# Mutating an antibody Fv against a DUF982 protein from Afipia

The surface covered by the binder was largely helical, with hydrophobic side chains set among charged ones and a loop running along one edge. It belonged to a DUF982 domain-containing protein from Afipia, and the binder was an antibody Fv. All structures here were computed, as was every verdict on whether binding rose, fell or held steady; nothing was measured.

Target sequence: MPWNSRFIKPIVPAKGRPIATLKDALDYISALPPSEQSAITQEIADAVEMAARGSGPLRPTEACMVRLVHGPIAIADEAPAEQPVTVRRGRPS

Starting Fv: VH: QVQLVQSGAEVKKPGASVKLSCKASGYTSVFVFINWVRQAPGQGLEWIGRIFVLSGKTSYAQKFQGRATLTADESTSTAYMELSSLRSEDTAVYFCARSDIHPRYAYLLYWGQGTLVTVSS VL: DIQMTQSPSSLSASVGDRVTITCRASQSIGSFLNWYQQKPGKAPKLLIYAASRLQSGVPSRFSGSGSGTDFTLTISSLQPEDFATYYCQQGKGTSSTFGQGTKVEIK

Backbone model:
């Protein structure tokens, strides 16, 4: 069953059951309150469904789920320094 | 450090198409969204669309549906935007902008330098 | 598409003033609201994400507040380098949308 495809490690959220399969991943996304869902959240759900149908990659989808579960604030700790804007019509310096 | 390097300025006639490129340097990932935003002279920012590189899925502002086409080539870390049936109103600077995998927030952290597209007779 | 309306379209203020810019969404967007600063000839720079979270490297005089449909960007003590145009952007919907911008001029 493609939906029972297992992650290398279960993803353990702060609340709720471990996320060990693609089905668990979709169940987690579906249980988020509407106020916490955006079109970006739906893009992740679509990627989970594609992996379950065999038309999307399992391991990259697993990595997306790790970021969804663990990273709503932690992603900010990777925020880059301001990028230089060198020229509008030329090569970057 | 992530940089987005865009293709050079374009001059087009009305009715033509343009295809712009946006190459990511410093790191390649399928866990990104590449957005396209334009700014006509003296005007504000206008969102065109985005592509999720992992899935290839695209979303467009209603105004650009049917005219804009976004694609990405993971192997070259390059995103493309094609805009067809050009009009003088399409004269603008076109930016690509990247968000890393931030599923709850669609913010644009890394920006390219912009590409001027001029549409004139 | 969700419409975003900024107010005011422009303002003039003195160094040291408190500046407030508002943004209103045509429907609830929760906290999926970002603020950007843009100076002439440059790409926009992210200031605030998720309505109120300060991006790394952005001075603490910038702050954001609001949720749902009404949002505010505040500059607590305007500095000469804050002369720029400011944009809000919603990230809730299938399409994203920018406000029309607010130009801040230093008197």
């Amino acid at each position: 069953m493609p939906w029972n495809s297992r992650f290398i490690k279960p993803i353990v959220p702060a609340k709720g059951r471990p996320i060990a399969t693609l089905k668990d991943a979709l169940d987690y996304i579906s249980a988020l309150p509407p106020s916490e869902q955006s079109a970006i959240t739906q893009e992740i759900a679509d990627a989970v469904e594609m992996a379950a149908r065999g038309s999307g990659p399992l391991r990259p989808t697993e990595a997306c789920m790790v970021r969804l579960v663990h990273g709503p604030i932690a992603i900010a700790d990777e925020a880059p320094a301001e990028q230089p804007v060198t020229v509008r019509r030329g090569r970057p310096s | 450090q992530v940089q987005l390097v865009q293709s050079g300025a374009e001059v087009k006639k009305p009715g033509a198409s343009v295809k712009l490129s946006c190459k990511a340097s410093g790191y390649t990932s399928v866990f990104v969204f590449i957005n396209w935003v334009r700014q006509a002279p003296g005007q504000g920012l206008e969102w065109i669309g985005r592509i999720f590189v992992l899935s290839g899925k695209t979303s467009y502002a209603q105004k650009f549906q049917g005219r804009a086409t976004l694609t990405a080539d993971e192997s070259t870390s390059t995103a493309y935007m094609e805009l067809s049936s050009l009009r003088s109103e399409d004269t603008a600077v076109y930016f690509c902008a990247r968000s890393d995998i931030h599923p709850r927030y669609a913010y644009l952290l890394y920006w390219g330098q912009g590409t001027l597209v001029t549409v004139s007779s | 598409d969700i419409q975003m309306t900024q107010s005011p379209s422009s303002l003039s203020a003195s160094v040291g003033d408190r500046v407030t810019i508002t943004c209103r969404a045509s429907q609830s967007i929760g906290s999926f609201l970002n603020w950007y600063q843009q100076k002439p000839g440059k790409a926009p720079k992210l200031l605030i994400y998720a309505a109120s979270r300060l991006q790394s490297g952005v001075p603490s005089r910038f702050s954001g507040s609001g949720s749902g449909t009404d949002f505010t960007l505040t500059i607590s003590s305007l500095q000469p380098e804050d002369f720029a145009t400011y944009y809000c952007q919603q990230g809730k919907g299938t399409s994203s949308t920018f406000g029309q911008g607010t130009k801040v001029e230093i008197k």

Residues are numbered sequentially along each chain rather than by an antibody convention. Each variant was built on the incumbent, the best design up to that point, and compared with it.

## 1. Heavy-chain Y to L at position 105

Y105, in CDR-H3, only grazed target P72. The leucine was predicted to be harmless, and the starting design remained the incumbent. L105 rested more firmly against P72, but as the pose shifted, heavy-chain R50 lost target I40 and heavy-chain F52 lost target I44. The gain and losses may have cancelled.

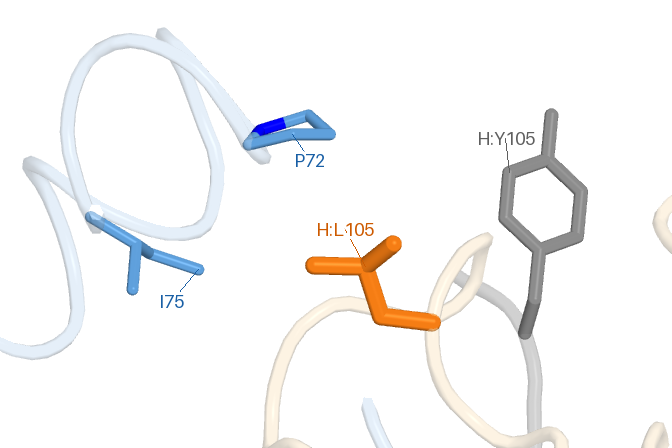
Heavy-chain Y to L at position 105 near target P72 and I75, with the old side chain gray, the new one orange and target residues blue. Dashes in these pictures mark polar contacts in a single prediction; only those that persist from model to model count as bonds in the text.

## 2. Heavy-chain R to S at position 50 and P to S at position 103

R50, in CDR-H2, lay against target I40. P103, in CDR-H3, contacted target I44 and L68 and hydrogen-bonded through its backbone to target S38. Together the serines were predicted to impair binding severely and were discarded. No reliable pose emerged. Both mutations removed packing surface, and losing proline could also have loosened the loop, but their effects could not be separated.

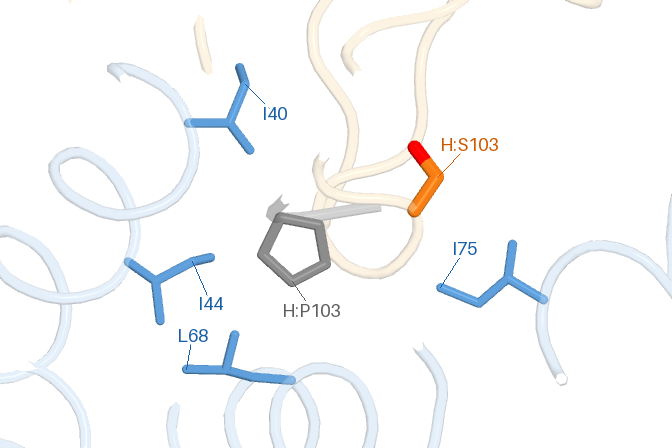
Heavy-chain P to S at position 103, overlaid on the incumbent's pose beside target I40, I44, L68 and I75.

## 3. Heavy-chain R to W at position 50

Here R50, the neighbor of target I40, was replaced alone. The variant was predicted to bind more weakly and was dropped. Again the complex could not be modelled with confidence. Tryptophan might seem a natural partner for isoleucine, but its rigid ring may not have fitted a space that suited a flexible arginine.

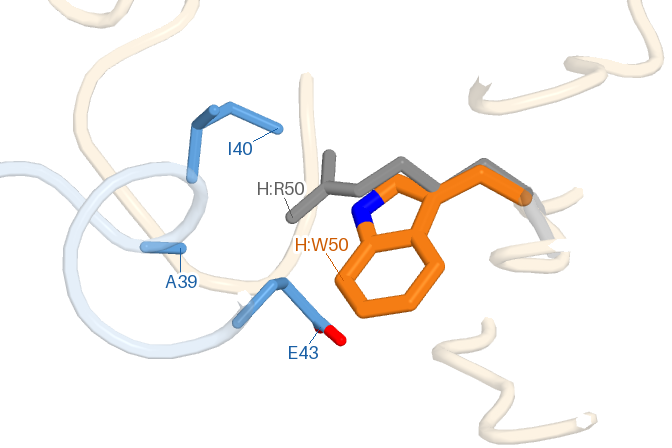
Heavy-chain R to W at position 50, overlaid on the incumbent's pose beside target A39, I40 and E43.

## 4. Heavy-chain I to V at position 101

I101, in CDR-H3, sat against target I44, C64 and R67. Valine was predicted to improve binding, and this variant became the incumbent. V101 kept C64 and R67 but gave up I44. In the shifted pose, heavy-chain R104 gained packing against target E36, while light-chain K92 lost its contacts with target P34 and S38. Removing a methyl group perhaps let the loop seat more comfortably.

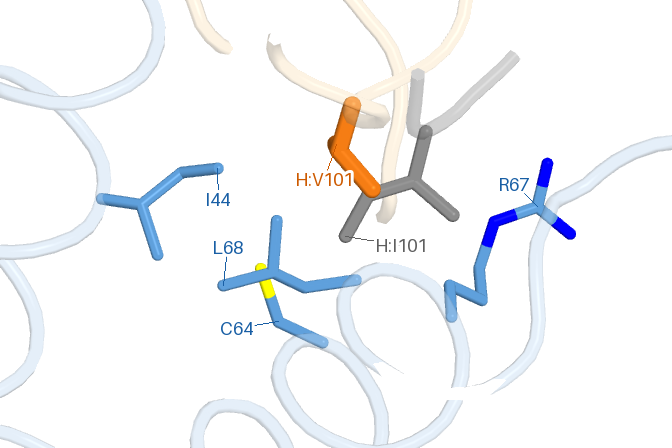
Heavy-chain I to V at position 101 among target I44, C64, R67 and L68, with the old binder overlaid on the new pose.

## 5. Heavy-chain R to S at position 104

R104 lay along target E36 and formed a salt bridge with it. Predicted binding was essentially unchanged with serine, so the incumbent stayed. S104 hardly reached E36. The salt bridge was apparently worth little, as often happens when charged groups can be satisfied by water instead.

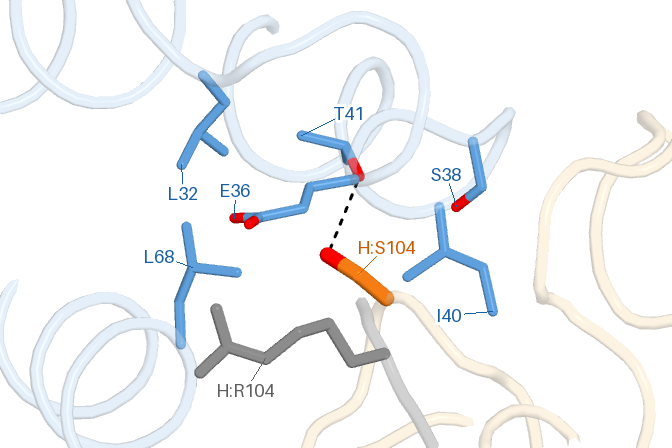
Heavy-chain R to S at position 104, with target L32, E36, S38, I40, T41 and L68.

## 6. Heavy-chain G to D at position 56

G56, in CDR-H2, had no persistent contact with the target. Aspartate was predicted to be harmless but offered no advantage and was not kept. Although the pose moved, D56 found no lasting partner either, which probably explained the indifference.

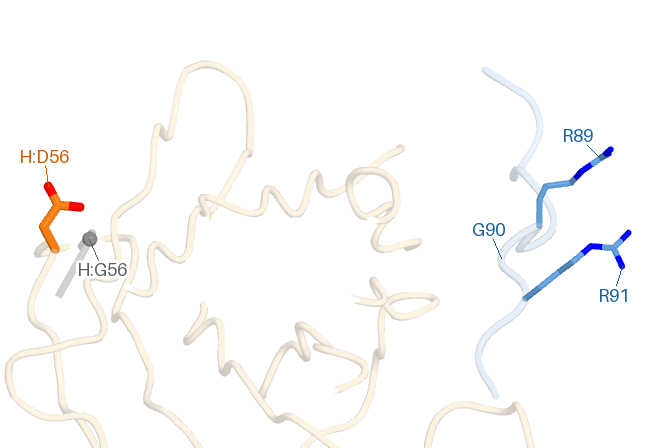
Heavy-chain G to D at position 56 near target R89, G90 and R91.

## 7. Heavy-chain G to H at position 56

The same unengaged glycine was replaced with a ring. This variant was predicted to bind about as tightly as the incumbent, which stood. H56 also failed to engage the target consistently, suggesting that the position had room for quite different side chains without rewarding them.

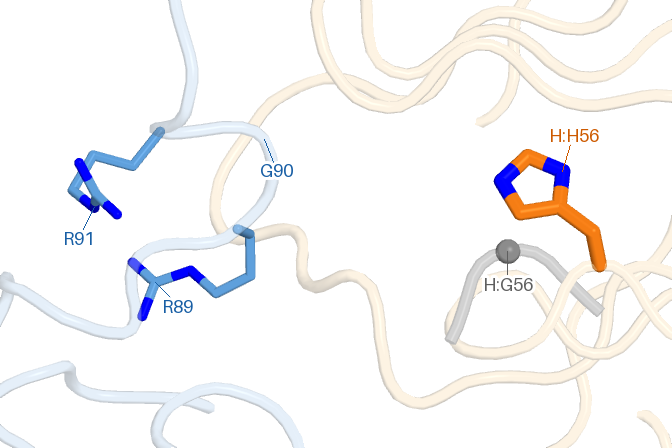
Heavy-chain G to H at position 56 near target R89, G90 and R91.

## 8. Heavy-chain R to F at position 50 and light-chain K to Y at position 92

Heavy-chain R50 contacted target I40. Light-chain K92, in CDR-L3, hydrogen-bonded to the backbone of target Q37 and made a backbone-to-backbone bond with target A39. The pair was predicted to diminish binding sharply and was rejected. The model gave no trustworthy placement, as with the other replacements of R50. That made position 50 a suspect, though the tyrosine could also have disturbed the bonds to the target loop.

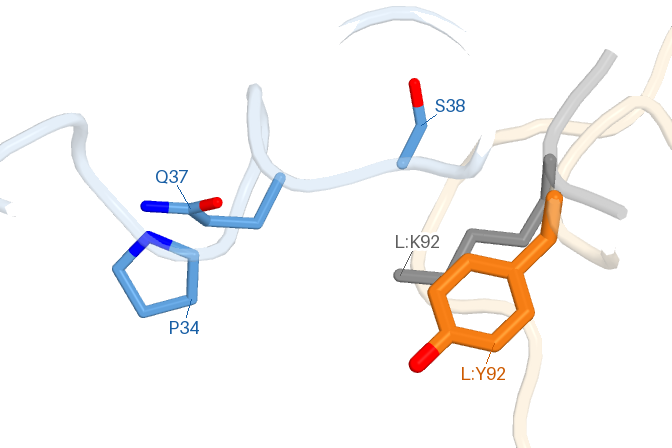
Light-chain K to Y at position 92 beside target P34, Q37 and S38.

## 9. Heavy-chain Y to R at position 107

Y107, in CDR-H3, made only glancing contact with target P72. Arginine was predicted to be harmful, so tyrosine stayed. R107 brushed target I73 and D77 without forming a salt bridge, and light-chain F32 picked up target S35. These contacts did not explain the loss; the tyrosine may have helped support its own loop.

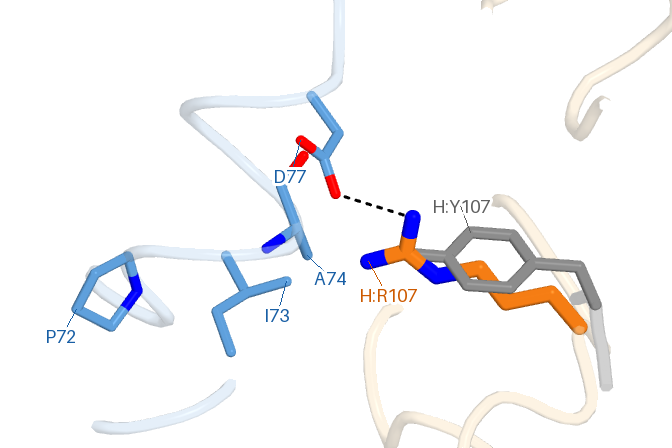
Heavy-chain Y to R at position 107 near target P72, I73, A74 and D77.

## 10. Heavy-chain K to V at position 57

K57, in CDR-H2, lay against target E43 and formed a salt bridge with target D46. With valine, the Fv was predicted to bind more weakly, and the incumbent held. V57 contacted target S93 instead, and heavy-chain S59, L70 and T71 gained contacts with the target's C-terminal tail. These apparently did not make up for leaving the acidic patch without its lysine.

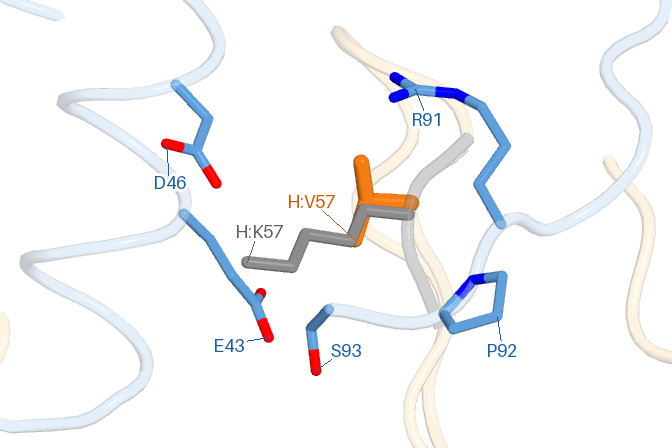
Heavy-chain K to V at position 57, with target E43, D46, R91, P92 and S93.

## 11. Heavy-chain K to R at position 57

This mutation preserved the positive charge facing target E43 and D46. It was predicted to impair binding and was set aside. Yet R57 formed salt bridges with both acids, heavy-chain Y105 gained target P72, and light-chain K92 regained its bond to target P34. The contacts offered no explanation. Taken with the valine result, this suggested that lysine's shape mattered as well as its charge.

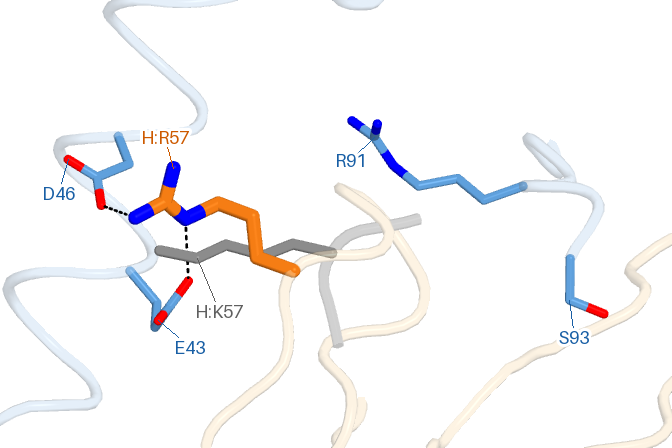
Heavy-chain K to R at position 57, with target E43, D46, R91 and S93.

## 12. Heavy-chain L to F at position 54 and S to T at position 55

L54, in CDR-H2, touched target P60 and C64, while S55 had no regular partner. The two mutations were predicted to boost binding, and both entered the incumbent. F54 kept the old contacts and spread onto target A47, P57 and T61, whereas T55 just skimmed A47. Among other changes, heavy-chain V101 reached target I44, heavy-chain H102 reached target L68, and heavy-chain P103 lost target T41. A broad ring plausibly suited this mostly nonpolar patch, but neither mutation was tested alone.

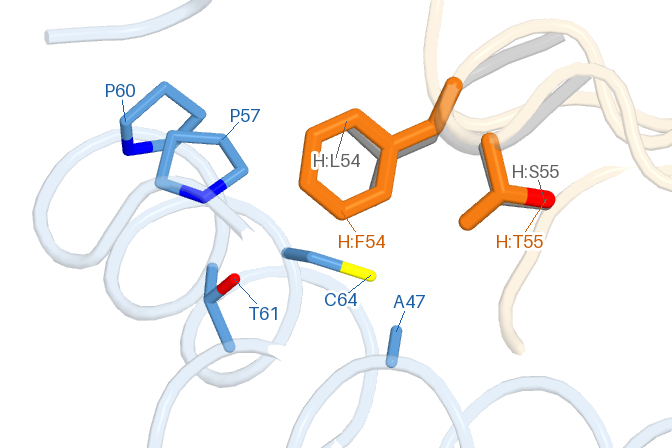
Heavy-chain L to F at position 54 and S to T at position 55 beside target A47, P57, P60, T61 and C64, with the old binder overlaid on the new pose.

## 13. Heavy-chain L to H at position 109 and light-chain G to I at position 93

Heavy-chain L109 made no sustained target contact, and light-chain G93 lay just within reach of target A39. The combination was predicted to be harmful and was not carried forward. Neither new residue engaged the target any further, while heavy-chain H102 and R104 lost their packing against target L68 and E36, respectively. Either mutation could have unsettled CDR-H3 indirectly.

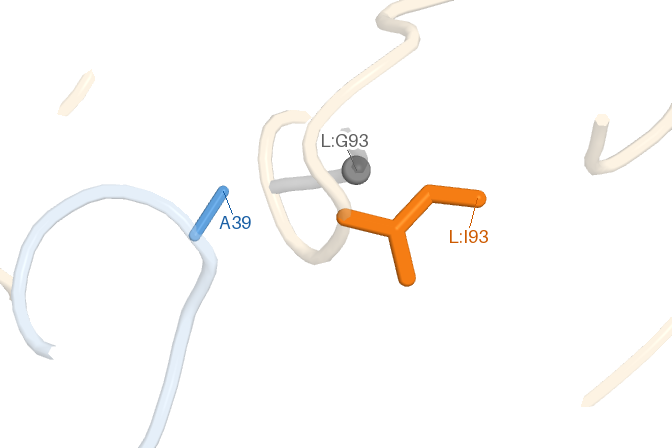
Light-chain G to I at position 93 beside target A39.

## 14. Heavy-chain F to L at position 52

F52, in CDR-H2, covered target E43 and I44. Weaker binding was predicted for leucine, and the incumbent was retained. L52 lost I44 and scarcely met E43, so the Fv may have given up packing against this helix without gaining any elsewhere.

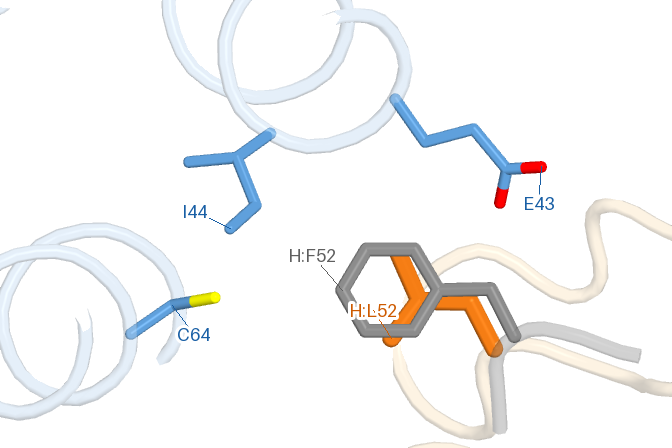
Heavy-chain F to L at position 52, with target E43, I44 and C64.

## 15. Heavy-chain F to V at position 52

The ring over target E43 and I44 was next replaced with a still smaller side chain. Valine was predicted to be harmless, though it did not displace the incumbent. V52 kept E43, and the shifted pose brought heavy-chain T55 against target A47 and M50 and heavy-chain K57 against target D46. Heavy-chain F31 and H102 lost some packing, but heavy-chain R98 moved away from the like-charged target R67. This rearrangement, not seen with leucine, may have compensated for the missing ring.

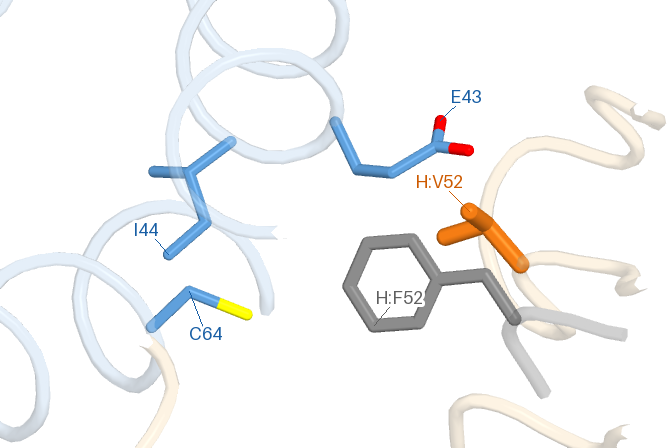
Heavy-chain F to V at position 52, with target E43, I44 and C64.

## 16. Light-chain G to D at position 93

G93, in CDR-L3, was in marginal contact with target A39. The aspartate variant was predicted to bind more tightly and became the incumbent. D93 itself still only brushed A39. In the new pose, however, heavy-chain R104 gained a backbone hydrogen bond to target S38 and packing against target I40, and heavy-chain V30 met target P84. The benefit was probably indirect, arising from how the loops settled.

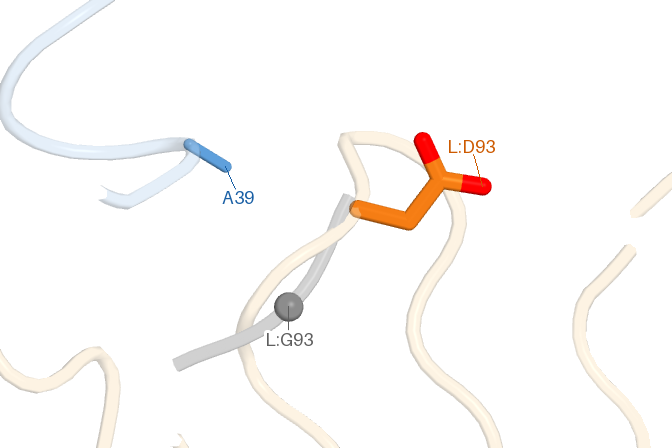
Light-chain G to D at position 93 beside target A39.

## What this target wants from a binder

The best design carried heavy-chain L to F at position 54, S to T at position 55 and I to V at position 101, plus light-chain G to D at position 93. It was predicted to bind far more tightly than the starting Fv, although confidence in its modelled interface was only moderate.

Final Fv: VH: QVQLVQSGAEVKKPGASVKLSCKASGYTSVFVFINWVRQAPGQGLEWIGRIFVFTGKTSYAQKFQGRATLTADESTSTAYMELSSLRSEDTAVYFCARSDVHPRYAYLLYWGQGTLVTVSS VL: DIQMTQSPSSLSASVGDRVTITCRASQSIGSFLNWYQQKPGKAPKLLIYAASRLQSGVPSRFSGSGSGTDFTLTISSLQPEDFATYYCQQGKDTSSTFGQGTKVEIK

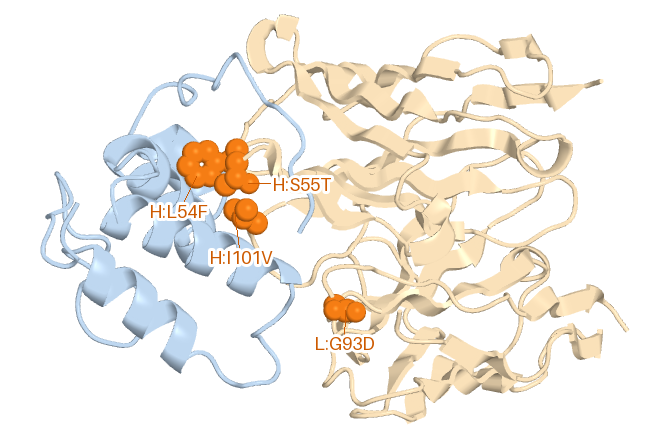
The final complex, with the target pale blue, the binder pale orange and side chains that differ from the start as orange spheres.

The predictions favored nonpolar cover for the target's helices. Heavy-chain F31 and F54 covered the area around target P60 and C64, F33 and F52 lay over the stretch from target I40 to I44, and the compact V101 fitted against target I44 and R67. The support for phenylalanine at position 54 came only in company with T55.

Around that core, the predictions favored heavy-chain lysine at position 57, facing target E43 and D46, and light-chain aspartate at position 93. In the final model, heavy-chain Y27, S29 and D100 gave target R67 polar partners, and light-chain F32 and K92 held the target loop around Q37, though none of these was mutated alone. Heavy-chain positions 56, 104 and 105 tolerated the substitutions tried.

The predictions argued against replacing heavy-chain R50, even though it was not among the final contacts, and against heavy-chain leucine at 52, valine or arginine at 57 and arginine at 107. Heavy-chain P103 and light-chain K92 also merited caution, having been changed only in pairs predicted to be very harmful. Extra salt bridges were no guarantee of tighter predicted binding, and the favored variants appeared to gain through fit across the interface.